A single cysteine, the only one in the chain, sits among the methionines and leucines of a helical surface on this tail assembly chaperone from Corynebacterium. The sequence used may be just one domain of the protein.

Target: MSAPSYDTIRAARAARLATDPFDPHKHSLMSHTPDGLPGGFLTLPDLGEAQMLAMREGMDLLCRLHDDDLVEEWIGDILTLAQDPETVGLLMVNVIRGIAPVLAARMGTDTHEHARELYRGFAFDAWMKNFNEKEAA

Starting design, a 66-residue minibinder: MDDFEKAMKEYFKFLLVEQFGYKEGSPELDRKAEEMLKNFLKKYPKDAEYLRLQFEFLKARGFLPN

Computed backbone of the complex, before any changes:
């Protein structure tokens, strides 16, 4: 079988999204006051669906690295899928988590422990920095 | 198991070590990763098909090790 072109990847991506669209507002959470009364509603995506989407989109980004215009398009695609900044953050954390082991595999067996240290440091530090900066603000 | 499935199993092994405390090289790790692979392929066949396509693209361009 000949290797797929990126046009084939693009068509497959469109088909997956048409078959199974991502809804960043799929679930509602009701907050409560200390007295147990409803405080308001928040919406969020299904976390498993977001994780799966992020894995597919992370792999798609890797498939676009040969073309800077495709990478810029990917950024716009993520913004369109997420629709709001909170969902952008959720997706990007999971994109990083999904592609870090793929990058480790590219570095080879002798670098797996180094890649694991990068994975733990990158994903954890980025996540912790986001929380710490929000808390400080 | 083809190259994609082997790569997915290695991905699950990586996660099991990093997030669930499994010991590198243990038979429990290998058994659990195999279980996760089988369950993933059964539960998410359309996603697995698309990920396989992406894997073949990356492999053909030399991004992934043989």
């Amino acid at each position: 079988m000949s290797a797929p072109s990126y046009d084939t990847i693009r068509a497959a991506r469109a088909a997956r999204l048409a078959t199974d669209p991502f809804d960043p507002h799929k679930h509602s959470l009701m907050s409560h006051t200390p007295d147990g009364l409803p405080g308001g509603f928040l919406t969020l995506p299904d976390l498993g669906e977001a994780q799966m989407l992020a894995m597919r989109e992370g792999m798609d980004l890797l498939c676009r690295l040969h073309d800077d215009d495709l990478v810029e398009e990917w950024i716009g695609d993520i913004l369109t899928l997420a629709q709001d900044p909170e969902t952008v953050g959720l997706l990007m954390v999971n994109v990083i988590r999904g592609i870090a082991p793929v990058l480790a595999a590219r570095m080879g067996t002798d670098t797996h422990e180094h890649a694991r240290e990068l994975y733990r440091g990158f994903a954890f530090d980025a996540w912790m920095k986001n929380f710490n900066e929000k808390e400080a603000a | 198991m083809d190259d994609f499935e082997k790569a997915m199993k290695e991905y699950f092994k990586f996660l099991l070590v990093e997030q669930f405390g499994y010991k590198e090289g243990s038979p429990e790790l290998d058994r659990k990763a195999e279980e996760m692979l089988k369950n993933f392929l059964k539960k998410y066949p359309k996603d697995a098909e698309y990920l396989r396509l992406q894997f073949e693209f990356l492999k053909a361009r030399g991004f992934l090790p043989n």

Every structure and every shift in binding described here is computed, with no measurement to confirm it. The binder's third helix lies across the target's C63, M59 and N-terminal segment, while its first helix reaches the target's P101. Each variant is built on the best design so far, the incumbent, and compared with it.

## Variant 1: K46→M

Introduced into the binder, K46→M gives a predicted affinity that is severely compromised. K46, in the third helix, lies against the target's R16. Methionine keeps a long chain but drops the charge, and the complex can no longer be placed reliably. That contact alone does not explain the loss.

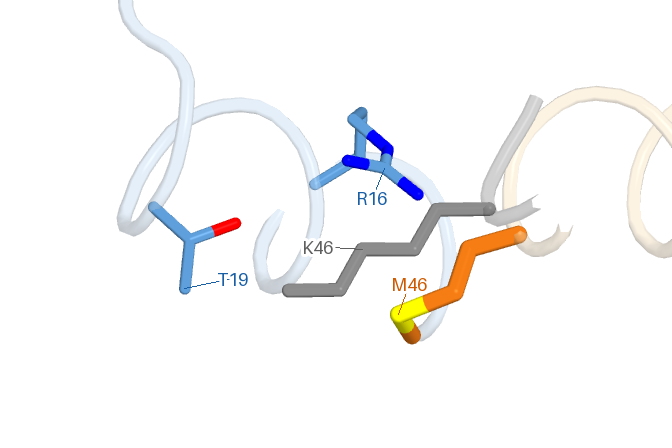
K46→M near the target's R16 and T19, with the old side chain gray, the new one orange and target residues blue. Only one of the repeated predictions is pictured each time, with dashes for its possible hydrogen bonds; only those that persist from model to model count as bonds in the text.

## Variant 2: F57→L

With the incumbent as the baseline, F57→L sharply lowers predicted affinity. The third-helix ring nestles among the target's P4, S5, Y6, I9 and C63. No dependable pose emerges with leucine, which may be too small to span them.

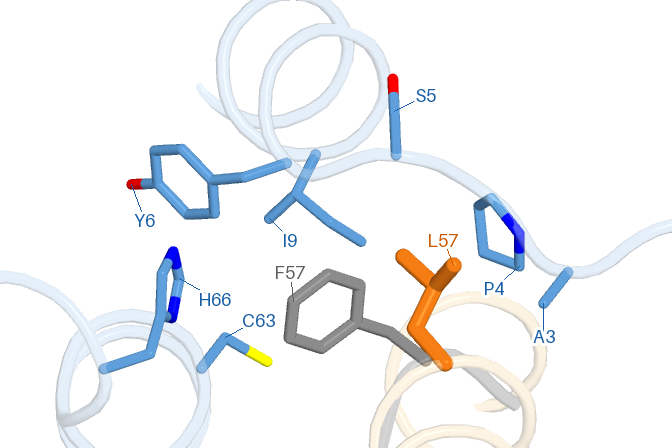
F57→L overlaid on the incumbent's pose, near the target's P4, Y6, I9 and C63.

## Variant 3: L53→T

L53→T is predicted to be strongly affinity-reducing. One turn before F57, the binder's leucine rests on the target's P4, T8 and I9. Threonine is shorter, more polar and less suited to a helix, any of which could explain why the docking becomes uncertain.

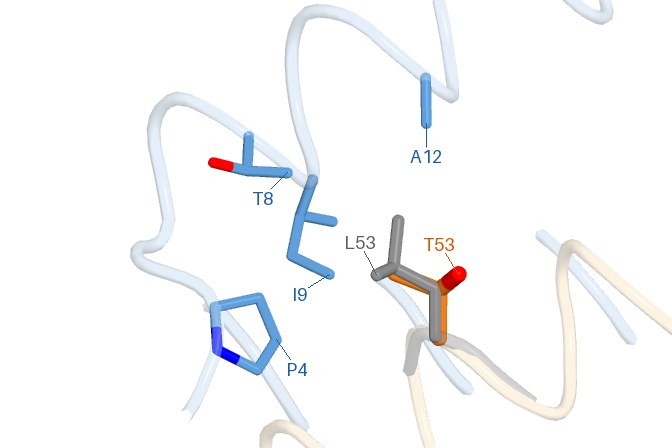
L53→T overlaid on the incumbent's pose, near the target's P4, T8 and I9.

## Variant 4: L53→F

Modelled binding, given L53→F, drops steeply. Phenylalanine offers more hydrophobic surface to the same patch, yet yields no reliable pose. Together with the threonine result, this suggests that shape matters here.

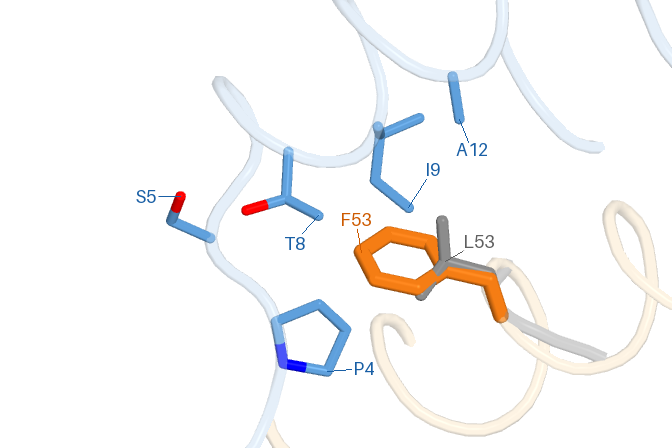
L53→F overlaid on the incumbent's pose, near the target's P4, T8 and I9.

## Variant 5: L53→E and A60→E

In the variant with L53→E and A60→E, predicted recognition of the target is far poorer. The binder's A60 touches the target's A3, so both acids replace nonpolar contacts with the N-terminal segment. The pose is unresolved, and either change could be responsible.

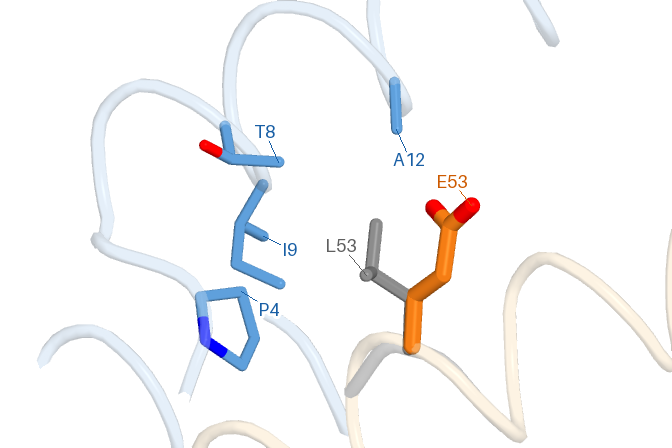
L53→E overlaid on the incumbent's pose, near the target's P4, T8 and I9.

## Variant 6: F14→R

F14→R gives a computed affinity that is improved. In the first helix, phenylalanine contacts the target's P101, R116 and Y119, whereas arginine lies along P101 and A104. The binder's Y11 gains a hydrogen bond to the target's G98 backbone and a contact with V102. The binder's E18 stops packing against the target's R116, and E24 loses its salt bridge there. Better seating of Y11 may outweigh those losses. R14 is carried forward.

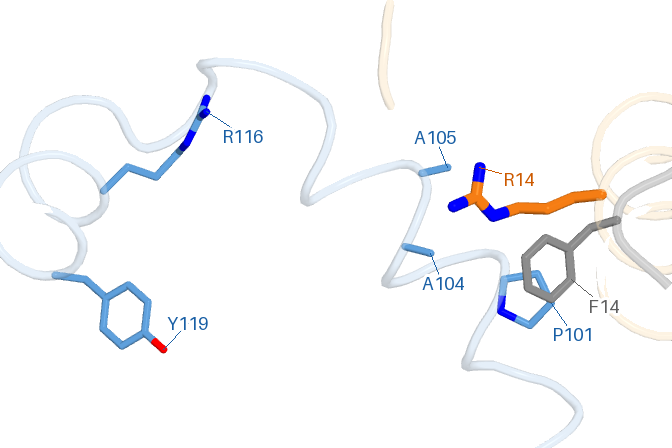
F14→R with the target's P101, A104, R116 and Y119.

## Variant 7: R14→E and L53→M

Against the new incumbent, R14→E with L53→M greatly lowers predicted affinity, leaving no trustworthy pose. Glutamate reverses the charge beside the target's P101 and A104, while methionine removes leucine's branching beside T8 and I9. Their effects cannot be separated.

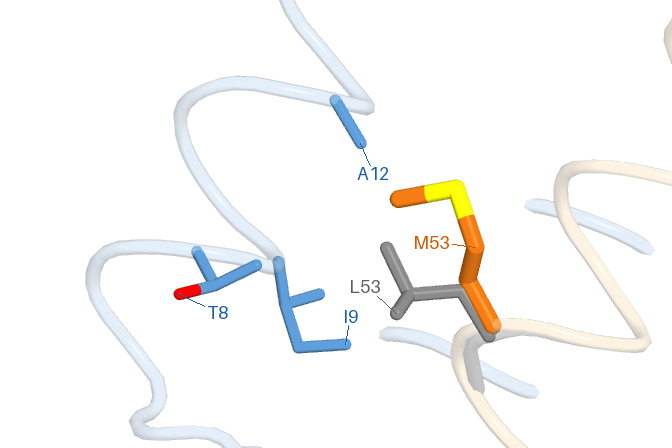
L53→M overlaid on the incumbent's pose, near the target's T8, I9 and A12.

## Variant 8: Y50→M and L51→S

Y50→M with L51→S is computed to be heavily affinity-reducing. In the third helix, Y50 covers the target's A12, R13 and R56, and L51 meets M59. Tyrosine suits arginine-rich surfaces, and leucine suits methionine. Giving up both plausibly strips too much packing, and no clear binding mode remains.

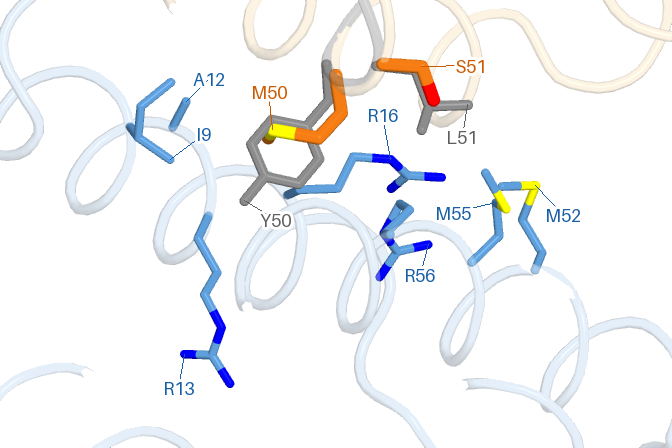
Y50→M and L51→S overlaid on the incumbent's pose, near the target's A12, R13, M55 and R56.

## Variant 9: R14→F and L29→F

Predicted binding, given R14→F and L29→F, stays about level. The restored ring meets the target's P101, H112, A115 and Y119, while the binder's Y11 loses its G98 hydrogen bond and V102 contact. Position 29, in the second helix, makes no lasting target contact with either side chain. It may compensate indirectly, or arginine's advantage may depend on context. The incumbent stays.

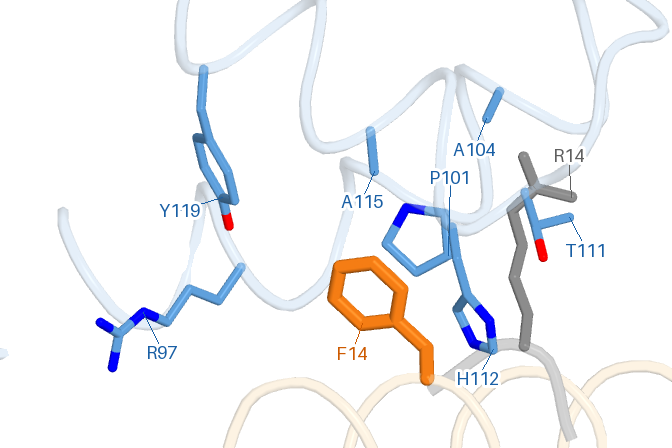
R14→F with the target's P101, H112, A115 and Y119.

## Variant 10: F57→N and P65→Y

With F57→N and P65→Y, modelled recognition is much poorer and the pose is undetermined. Asparagine puts a small polar group where the ring meets the target's I9 and C63. Tyrosine replaces a rigid proline in the binder's tail, which touches the target's A105 in the starting design. The leucine result makes position 57 suspect, though it is not isolated here.

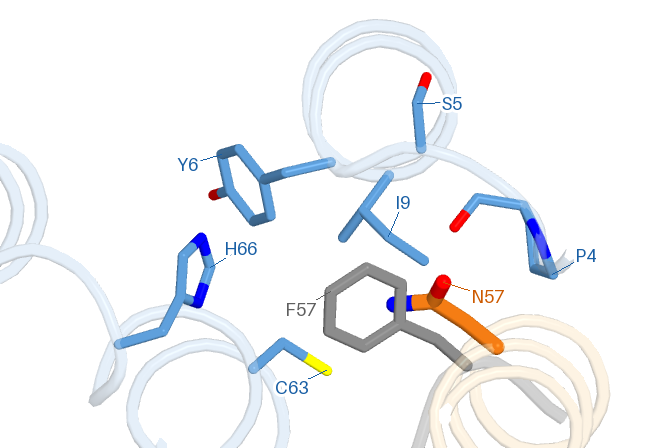
F57→N overlaid on the incumbent's pose, near the target's Y6, I9 and C63.

## Variant 11: F57→M and R61→G

F57→M and R61→G give an expected affinity that is badly compromised, with no settled pose. Methionine lacks the ring's flat face. Glycine removes R61's hydrogen bond to the target's P4 backbone and may loosen the end of the third helix.

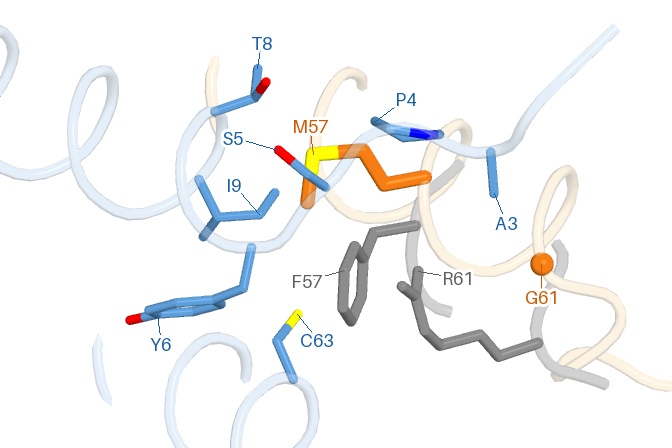
F57→M and R61→G overlaid on the incumbent's pose, near the target's P4, Y6, I9 and C63.

## Variant 12: R14→K and L64→A

Relative to the incumbent, R14→K with L64→A lowers predicted affinity by a wide margin. Lysine keeps the target's P101 but misses A104, and the binder's Y11 loses its hold on G98 and V102. In the tail, alanine gives up leucine's glancing contact with the target's V102 and R106. New packing by the binder's L51, L58 and F63 does not compensate. Positive charge at position 14 seems insufficient, though L64→A may share the blame.

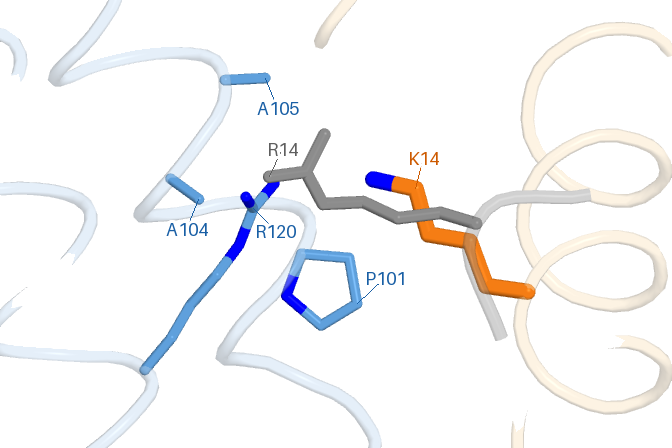
R14→K with the target's P101, A104 and A105.

## Variant 13: D47→Y and E56→A

D47→Y with E56→A classifies as strongly affinity-reducing in the predictions, and the docking is uncertain. The binder's D47 forms salt bridges with the target's R16 and R56, which tyrosine cannot supply. The binder's E56 only grazes the target's P4, so the aspartate is the likelier cause.

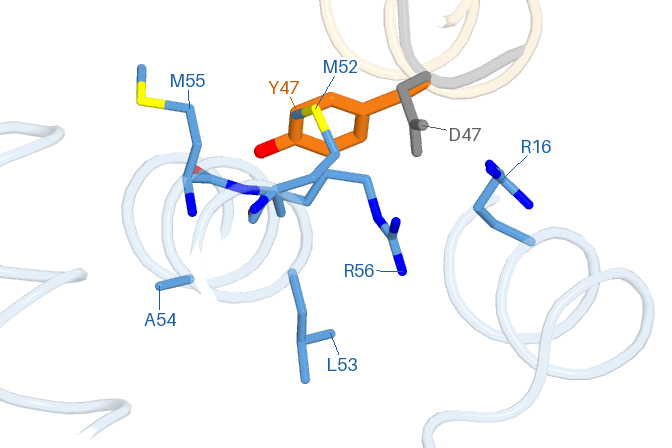
D47→Y overlaid on the incumbent's pose, near the target's R16, M52 and R56.

## Variant 14: G62→L

Computed binding, given G62→L, falls a long way. Just past the third helix, this glycine hydrogen-bonds through its backbone to the target's R106. Leucine yields no credible pose, perhaps because the turn needs backbone angles that glycine adopts most easily.

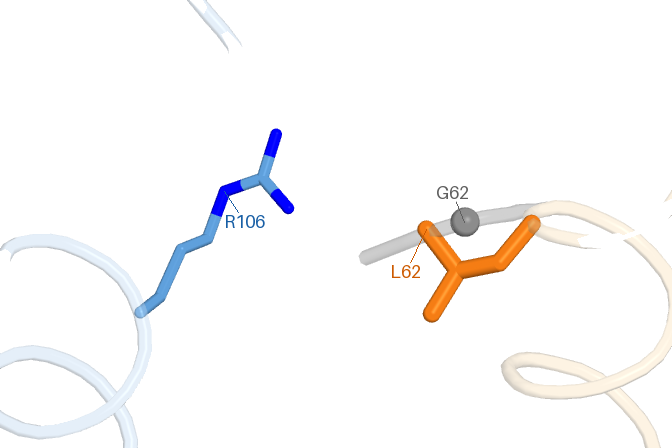
G62→L overlaid on the incumbent's pose, near the target's R106.

## Variant 15: Y11→G and D47→N

In the variant with Y11→G and D47→N, predicted recognition is far weaker. Glycine erases the tyrosine's packing on the target's M55, G98, P101 and V102, along with its hydrogen bond. Asparagine keeps aspartate's shape but lacks the charge that pairs with the target's R16 and R56. Either loss could account for the unresolved pose.

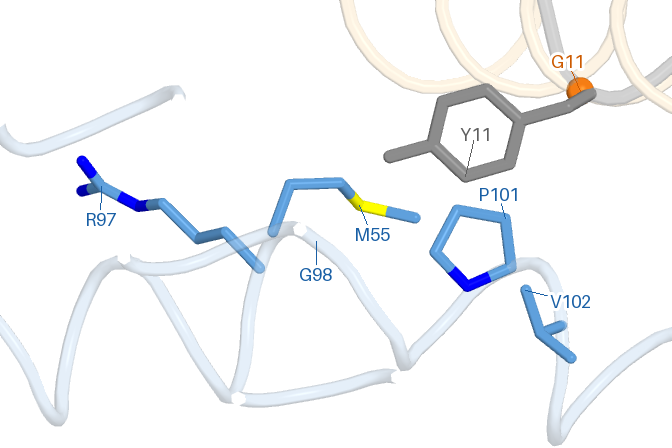
Y11→G overlaid on the incumbent's pose, near the target's M55, G98, P101 and V102.

## Variant 16: L51→F and R61→Q

L51→F and R61→Q give a predicted affinity that is improved. Where leucine reaches only the target's M59, phenylalanine spreads over M52, M55, R56 and M59, and aromatic rings pack well against methionine. Glutamine gives up the hydrogen bond to the target's P4 and just brushes H66. The binder's Q54 gains the target's I9 and F57 gains H66, while G62 loses its hydrogen bond to R106. The broader packing is a plausible cause, but neither change is tested alone. Both are carried forward.

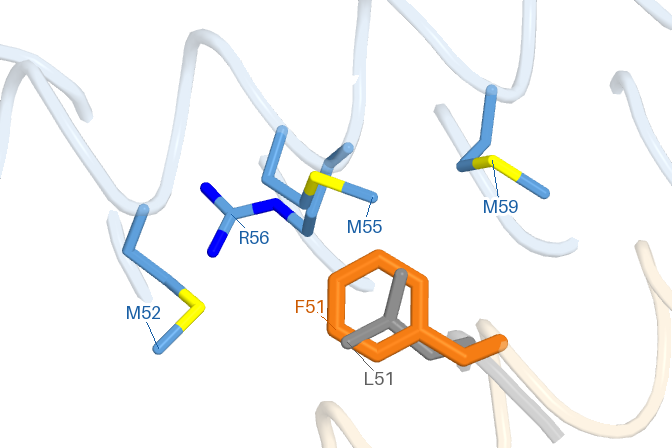
L51→F with the target's M52, M55, R56 and M59.

## Variant 17: Y44→R and F57→V

Measured against this incumbent in the model, Y44→R with F57→V lowers predicted affinity. In the loop before the third helix, arginine keeps tyrosine's contact with the target's M52. Valine retains the target's S5, I9 and C63 but misses P4, Y6 and H66. The binder's L53 slips off P4 and T8, and D47 comes close to a like charge, the target's D20. The smaller side chain at position 57 probably contributes, although Q61 picks up a hydrogen bond to the target's C63 backbone.

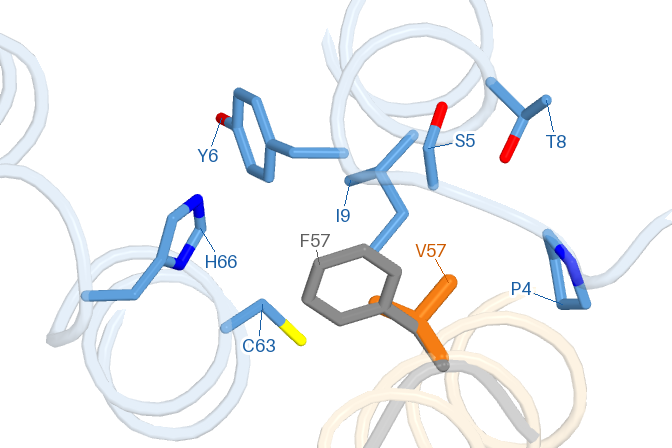
F57→V with the target's P4, Y6, I9, C63 and H66.

The best design overall is variant 16, carrying F14→R, L51→F and R61→Q. Its modelled interface is confident, and it is predicted to bind far better than the start.

Final design: MDDFEKAMKEYFKRLLVEQFGYKEGSPELDRKAEEMLKNFLKKYPKDAEYFRLQFEFLKAQGFLPN

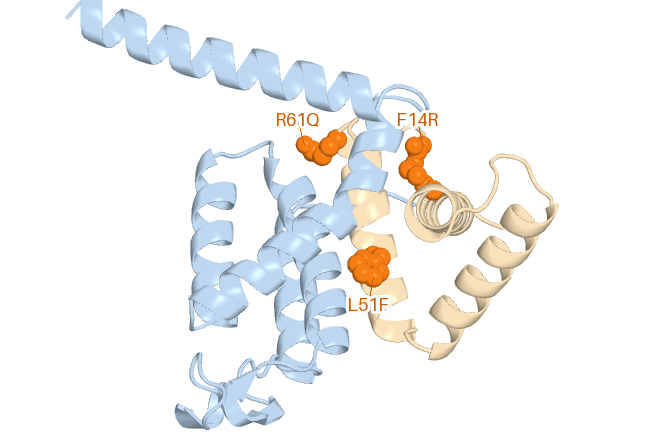
The final complex, with the target pale blue, the binder pale orange and the changed side chains as orange spheres.

The predictions favor a binder anchored by its third helix. They prefer phenylalanine at 57, between the target's N-terminal segment and C63, and leucine at 53, against T8 and I9. Lysine at 46 and glycine at 62 also fare better than the single replacements tried.

Evidence from paired changes supports an acid at binder position 47 for the target's R16 and R56, tyrosine at 50 beside its arginines, and phenylalanine at 51 over its methionines. In the first helix, the models favor Y11 against the target's G98 and V102, with R14 alongside, although phenylalanine at 14 holds level when combined with L29→F.

The changes to avoid, by these predictions, are shrinking the ring at 57, resizing or charging position 53, neutralizing 46 or 47, and adding bulk at 62.